A nanobody interface on the MPN domain of RBAM_025090

The target is the MPN domain of the UPF0758 protein RBAM_025090 from Bacillus velezensis. The site is a helical surface on which a hydrophobic patch is bordered by charged and polar side chains.

Target sequence: VIRSPEDGAKYVMEDMRFLSQEHFVCLYLNTKNQVIHKRTVFIGSLNSSIVHPREVFKEAFKRSAASFICVHNHPSGDPTPSREDIEVTRRLFECGNLIGIELLDHLVIGDKKFVSLKEKGYL

Starting nanobody: QLQLVESGGGLVQAGGSLRLSCTASGSTTVQGWFRQGPGKEREFVAYIDVSDGSTYYADSVKGRFTISRDNAKNTLYLQMNSLKSEDTAVYYCAALYYSNGKLEKVWGKGTRVTVSS

Predicted starting complex, target first:
């Protein structure tokens, strides 16, 4: 159950903090905030033109998700979000609001650290 | 106060085609179509991102419906081909726009589509 940014980070930290490339992953949630599906959407340098809402929401519909969280790692270990991270987040948030499958947060995973874009006010 | 006005609904035979229009009174970032069938909840149909023209369709309409925009007329379209009785619904235009730095959603009043067998 994901009740907080800390819950989301804990869910993925051990799988993601050592990855040598950026992985962009979506955690799809039911109405009780339980993770019902995890999908790696993209591997490589993140930008808004590569992380396309179509692919994110295609999977959400397939799984009957109520909402989702996106996460990605910074191989450097520094979870400070880039401009591109913020742009991708805004695009997915806008589309989710229209479609009715809300993006709850975007977590940037570093080495035993994370940043919640929602807590930083980007959502 | 962004306003959306839908038009183009009507009665059509199964297998037929219909084009819906939605004219917006101002600038939008993302627009889409939703529908609500008899006794059903409102469901997503399609969206278009105004900035780059990218689109996405619900699986139930993919390959049969096409969303598009005429930027000069500030008008969103939904071309509906190969219509089925299951497509019978009130179709709503929706849009997102920024107002005072906040993202706002607005709905049209809807246009009824009836597909007869």
């Amino acid at each position: 159950v994901i009740r907080s940014p800390e819950d989301g980070a804990k869910y993925v930290m051990e799988d993601m903090r050592f990855l040598s490339q950026e992985h962009f992953v979506c955690l799809y949630l039911n109405t009780k905030n339980q993770v019902i599906h995890k999908r790696t959407v993209f591997i490589g340098s993140l930008n808004s033109s590569i992380v396309h809402p179509r692919e994110v929401f295609k999977e959400a519909f397939k799984r009957s998700a109520a909402s989702f969280i996106c996460v990605h790692n910074h191989p450097s270990g520094d979870p400070t979000p880039s401009r591109e991270d913020i742009e991708v987040t805004r695009r997915l948030f806008e589309c989710g609001n229209l479609i009715g499958i809300e993006l709850l947060d975007h977590l940037v995973i570093g080495d035993k650290k994370f940043v919640s874009l929602k807590e930083k006010g980007y959502l | 106060q962004l306003q959306l006005v839908e038009s183009g609904g009507g009665l059509v035979q199964a297998g037929g085609s219909l084009r819906l229009s939605c004219t917006a009174s101002g600038s939008t970032t993302v627009q889409g179509w939703f529908r609500q069938g008899p006794g059903k909840e409102r469901e997503f149909v399609a969206y278009i991102d105004v900035s780059d023209g990218s689109t996405y369709y619900a699986d139930s309409v993919k390959g049969r419906f096409t969303i598009s925009r005429d930027n000069a007329k500030n008008t969103l379209y939904l071309q509906m081909n190969s219509l089925k009785s299951e497509d019978t619904a009130v179709y709503y235009c929706a849009a997102l726009y920024y107002s005072n730095g906040k993202l706002e959603k607005v709905w049209g009043k809807g246009t009824r589509v009836t597909v007869s067998s």

Residues are numbered sequentially along each chain, without an antibody numbering scheme. All structures and outcomes here come from computation rather than measurement.

In the starting model, binder Val30, Phe34, Phe44, Tyr47 and Leu96 cover the patch formed by target Cys95, Leu98 and Ile99. Binder Tyr56 rests against target Arg54, Lys58 and Phe61, while binder Tyr98 and Leu103 meet target Glu94. Binder Asp49 and Asp52 form salt bridges with target Arg91. Each trial edits the best design so far, called the parent, and is compared with it.

1. Q31N scores below the parent. Binder Gln31 only grazes target Leu98, yet shortening it by one methylene leaves the complex without a reliable predicted pose. So marginal a contact does not explain the result.

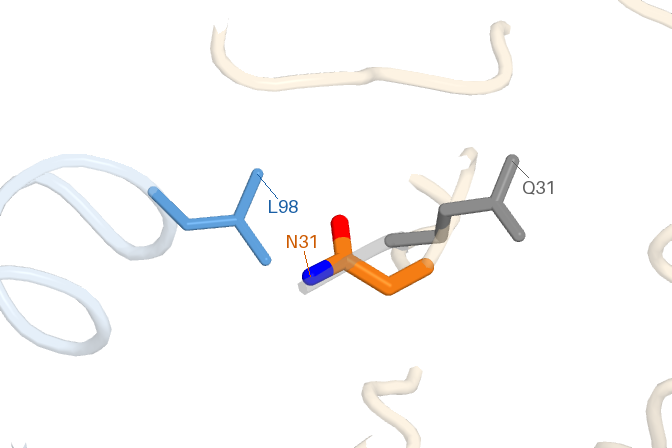
Q31N beside target Leu98, with the old side chain in gray, the new one in orange and the target in blue. The close-ups each come from a single predicted structure, whose polar contacts are dashed; the description keeps to bonds found in a majority of the models.

2. G32W is predicted to bind worse than the parent. Binder Gly32 lies just within reach of target Leu98, and the tryptophan variant cannot be placed with confidence. There may be no room for an indole ring so close to the covered patch.

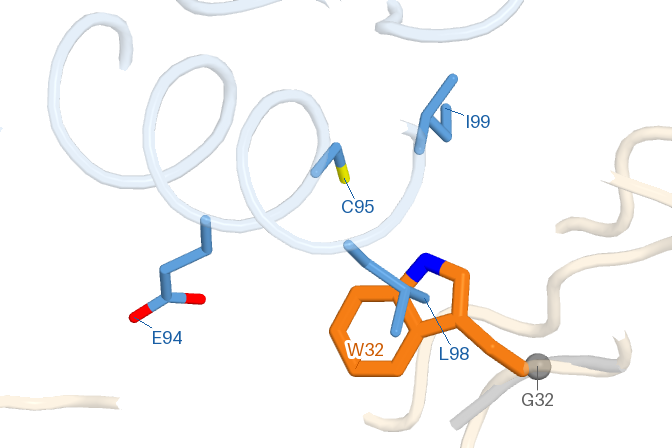
G32W with target Glu94, Cys95, Leu98 and Ile99.

3. Y56E/L103N scores below the parent. Binder Tyr56 lies against target Arg54, Lys58 and Phe61 and hydrogen-bonds to the Lys58 backbone, while binder Leu103 covers target Phe93 and Glu94. With smaller polar residues at both positions, no dependable pose emerges. Lost packing is a plausible cause, but the two effects cannot be separated.

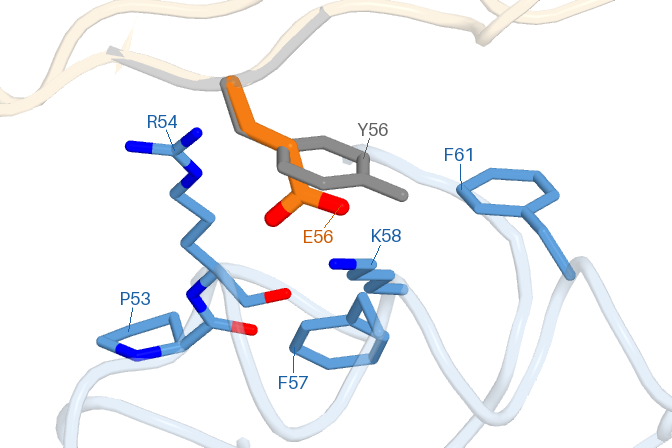
Y56E among target Pro53, Arg54, Phe57, Lys58 and Phe61.

4. With A94H, predicted binding is worse. Binder Ala94 makes only glancing contact with target Leu98, and the variant's placement is uncertain. Histidine may crowd the binder's own framework, although the contacts do not establish this.

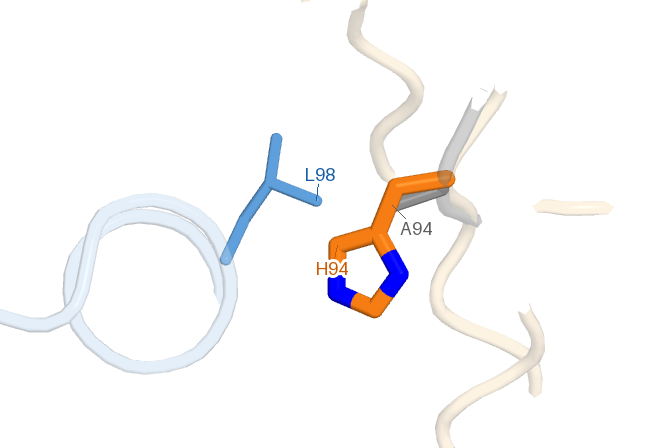
A94H near target Leu98.

5. L103D scores below the parent. Binder Leu103 sits against target Phe93 and Glu94, whereas the aspartate variant has no trustworthy pose. A carboxylate is probably a poor neighbor for both an aromatic ring and another acid.

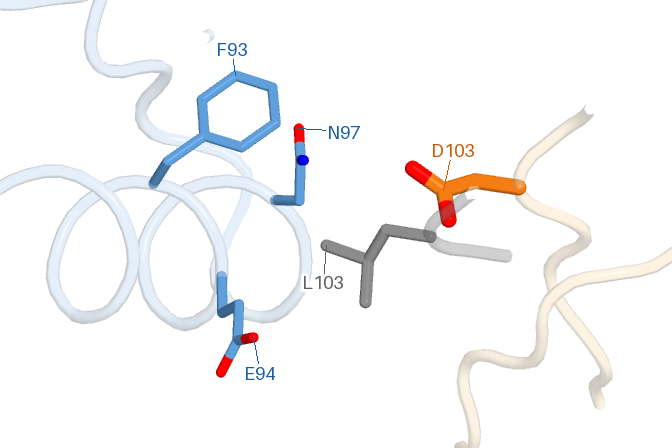
L103D with target Phe93, Glu94 and Asn97.

6. The L96H variant is predicted to bind worse. Binder Leu96 contacts target Glu94 and Leu98, and with histidine the arrangement of the complex becomes unclear. The rigid ring may fit poorly against this helix. The starting design remains the parent.

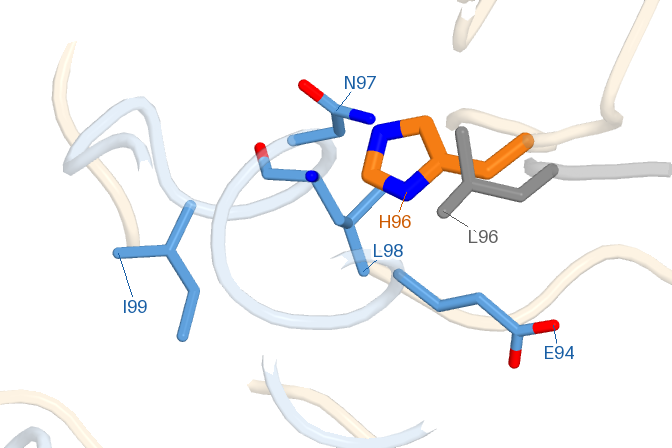
L96H facing target Glu94, Asn97, Leu98 and Ile99.

7. L96S scores far above the parent and is carried forward. In place of leucine's packing against target Glu94 and Leu98, serine hydrogen-bonds to target Asn97 and the Leu98 backbone. Binder Val30 gains contact with target Glu94 and Cys95, and binder Tyr47 gains a hydrogen bond to the backbone of target Arg54, although binder Lys105 loses its bond to the backbone of target Asn97. The small hydroxyl side chain appears to satisfy polar groups on the helix while letting its neighbors settle closer.

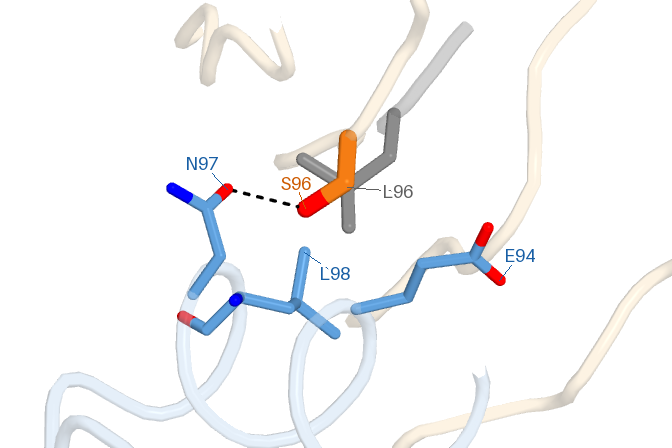
L96S facing target Glu94, Asn97 and Leu98.

8. S96L/E104L is predicted to bind far worse than the parent. It removes the hydroxyl that bonds to target Asn97 and Leu98 and replaces binder Glu104, which only brushes Asn97. No reliable pose remains. Restoring Leu96 alone would recreate the much lower-scoring starting design, so the reversion could account for the drop, and the effect of E104L is unresolved.

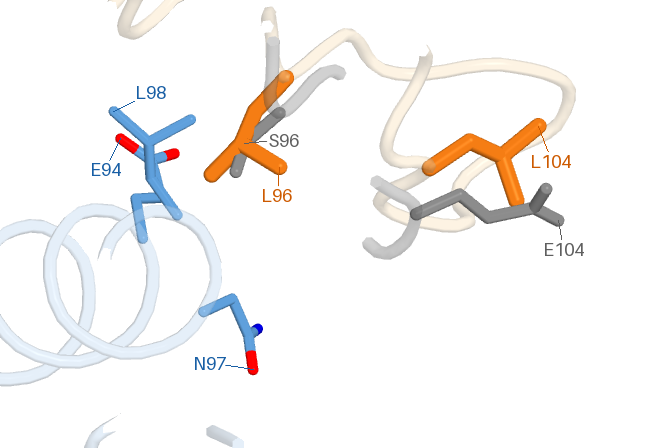
S96L/E104L with target Glu94, Asn97 and Leu98.

9. K105I scores far below the parent. Binder Lys105 lies along target Asn97 and Leu98 and hydrogen-bonds to the Leu98 backbone, while the variant cannot be confidently positioned. Isoleucine lacks both lysine's reach and its terminal amine, which probably matter at this polar edge.

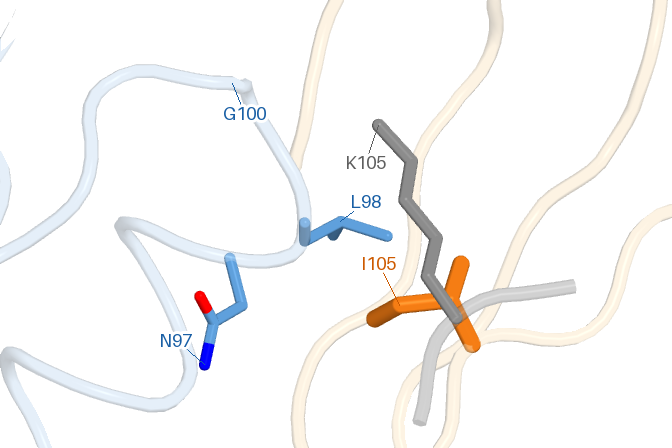
K105I near target Asn97, Leu98 and Gly100.

10. For T29H, predicted binding is far worse. Binder Thr29 rests against target Glu94, and histidine exchanges that packing for a hydrogen bond to the same residue. The exchange does not explain so large a loss, but it shows that a new hydrogen bond need not improve a design.

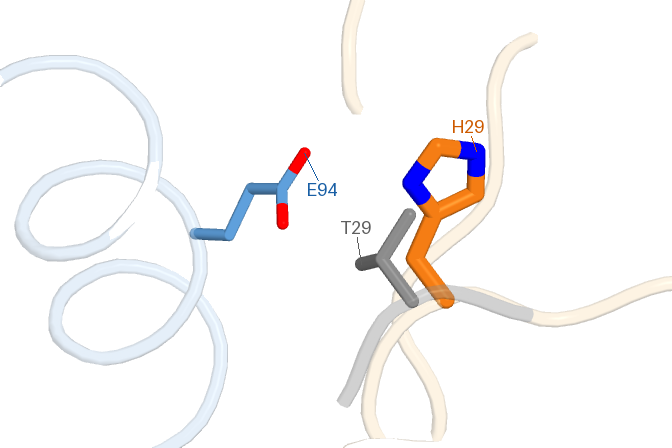
T29H beside target Glu94.

11. Y47F scores about level with the parent, which is retained. Phenylalanine preserves the packing of binder Tyr47 against target Cys95, Leu98 and Ile99 but gives up the hydrogen bond to the backbone of target Arg54. The ring therefore seems to supply most of this position's contribution.

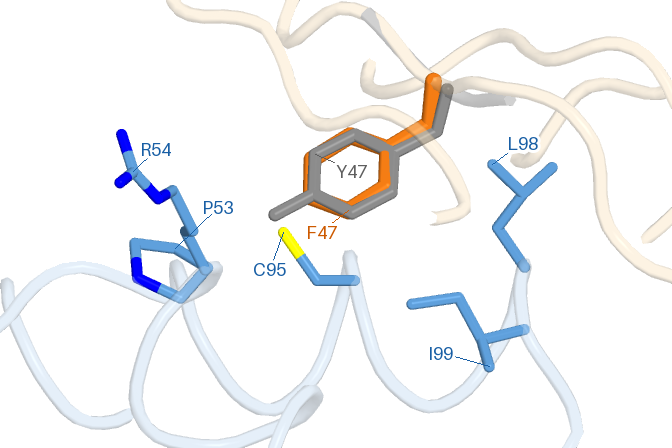
Y47F with target Pro53, Arg54, Cys95, Leu98 and Ile99.

12. S96G is predicted to bind far worse. Glycine cannot make the side-chain hydrogen bonds that link binder Ser96 to target Asn97 and the Leu98 backbone, and the pose becomes uncertain. Together with the leucine and histidine results, this suggests that the position needs a hydroxyl as well as small size, though added backbone flexibility may also contribute.

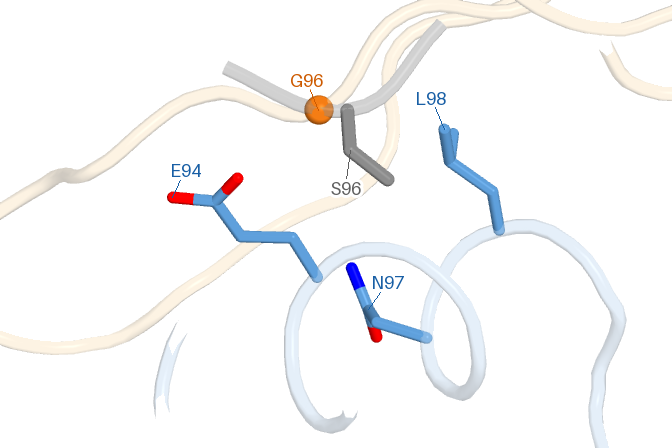
S96G facing target Glu94, Asn97 and Leu98.

13. The double edit Y47N/L103G scores far below the parent. It removes the ring covering target Cys95, Leu98 and Ile99 and the leucine touching target Phe93, Glu94 and Asn97, leaving no convincing model of the complex. The loss of nonpolar surface is the likely cause, although neither edit is tested alone.

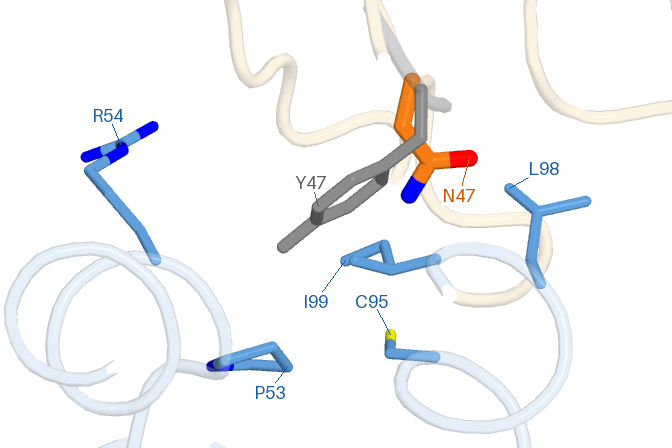
Y47N with target Pro53, Arg54, Cys95, Leu98 and Ile99.

14. Q31M/S51R is predicted to bind better, and both edits pass into the new parent. Binder Met31, like the glutamine before it, only grazes target Leu98. Binder Ser51 has no consistent target contact, whereas the longer, positive Arg51 forms a salt bridge with target Glu94. Binder Tyr47 meanwhile loses its bond to the backbone of target Arg54. The new charge pair is the most visible change, but the gain cannot be assigned to either edit.

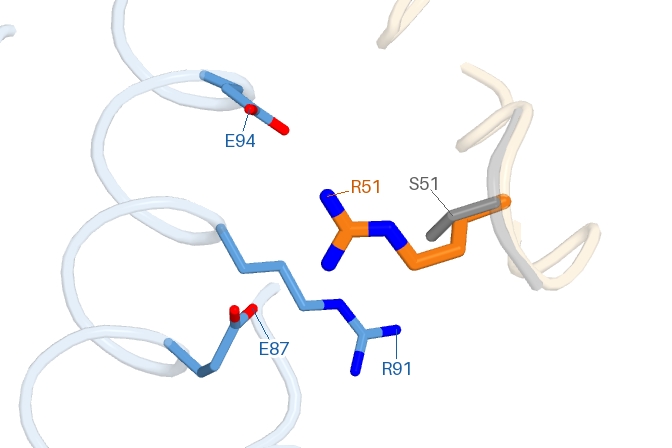
S51R near target Glu87, Arg91 and Glu94.

15. L103Q scores below the parent. Glutamine keeps leucine's contacts with target Phe93, Glu94 and Asn97, and the backbone of binder Glu104 gains a hydrogen bond to Asn97. However, binder Ser96 trades its bond to the backbone of target Leu98 for packing, and binder Tyr98 loses its bond to target Glu94. As with aspartate, a polar side chain seems less suitable here, perhaps because it shifts the surrounding loop.

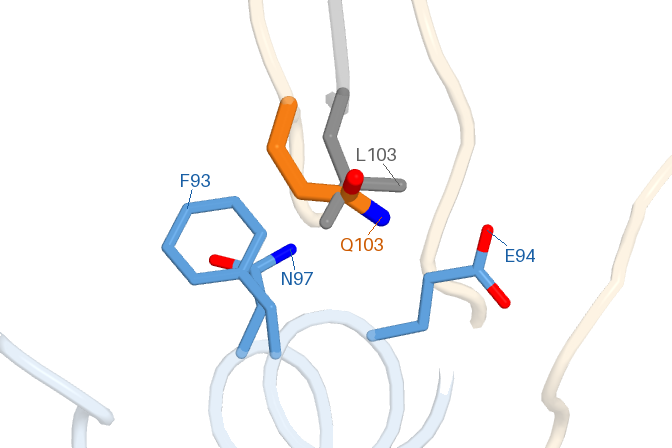
L103Q with target Phe93, Glu94 and Asn97.

16. D49L scores above the parent and is kept. The salt bridge from binder Asp49 to target Arg91 gives way to leucine packing against Arg91 and Cys95, and binder Arg51 loses its bridge to target Glu94. The position apparently suits a nonpolar group, which can meet the cysteine and the arginine's aliphatic stem without the cost of stripping water from a carboxylate.

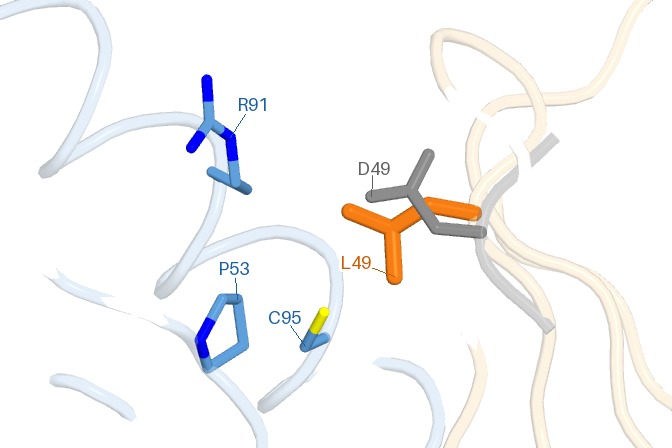
D49L with target Pro53, Arg91 and Cys95.

The best design overall is that of trial 16, carrying Q31M/D49L/S51R/L96S. It scores far above the starting nanobody, and its interface is predicted with confidence.

Final sequence: QLQLVESGGGLVQAGGSLRLSCTASGSTTVMGWFRQGPGKEREFVAYILVRDGSTYYADSVKGRFTISRDNAKNTLYLQMNSLKSEDTAVYYCAASYYSNGKLEKVWGKGTRVTVSS

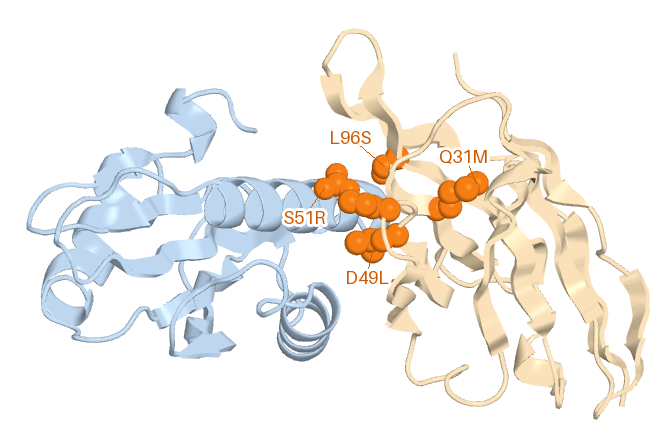
The whole final complex, with the target in pale blue, the binder in pale orange and the side chains of Q31M/D49L/S51R/L96S as orange spheres.

The predictions favor a binder that covers target Cys95, Leu98 and Ile99 with nonpolar side chains. Binder Val30, Phe34, Phe44 and an aromatic ring at position 47, either tyrosine or phenylalanine, provide this cover, and Leu49 extends it toward target Arg91. On the flanks, binder Tyr56 lies against target Arg54, Lys58 and Phe61, and binder Leu103 against target Phe93, Glu94 and Asn97.

At the polar margin, the models favor serine at binder position 96, bonding to target Asn97 and the Leu98 backbone, and lysine at 105, reaching the same backbone. Binder Thr29 and Tyr98 engage target Glu94. Binder Arg51, introduced only together with Met31, pairs with target Glu87 in the final model.

The predictions disfavor bulky residues at binder positions 32, 94 and 96, glycine at 96, histidine at 29, asparagine at 31, isoleucine at 105 and polar replacements for Leu103. Across this site, a hydrogen bond or salt bridge appears useful only where it fits with the surrounding packing.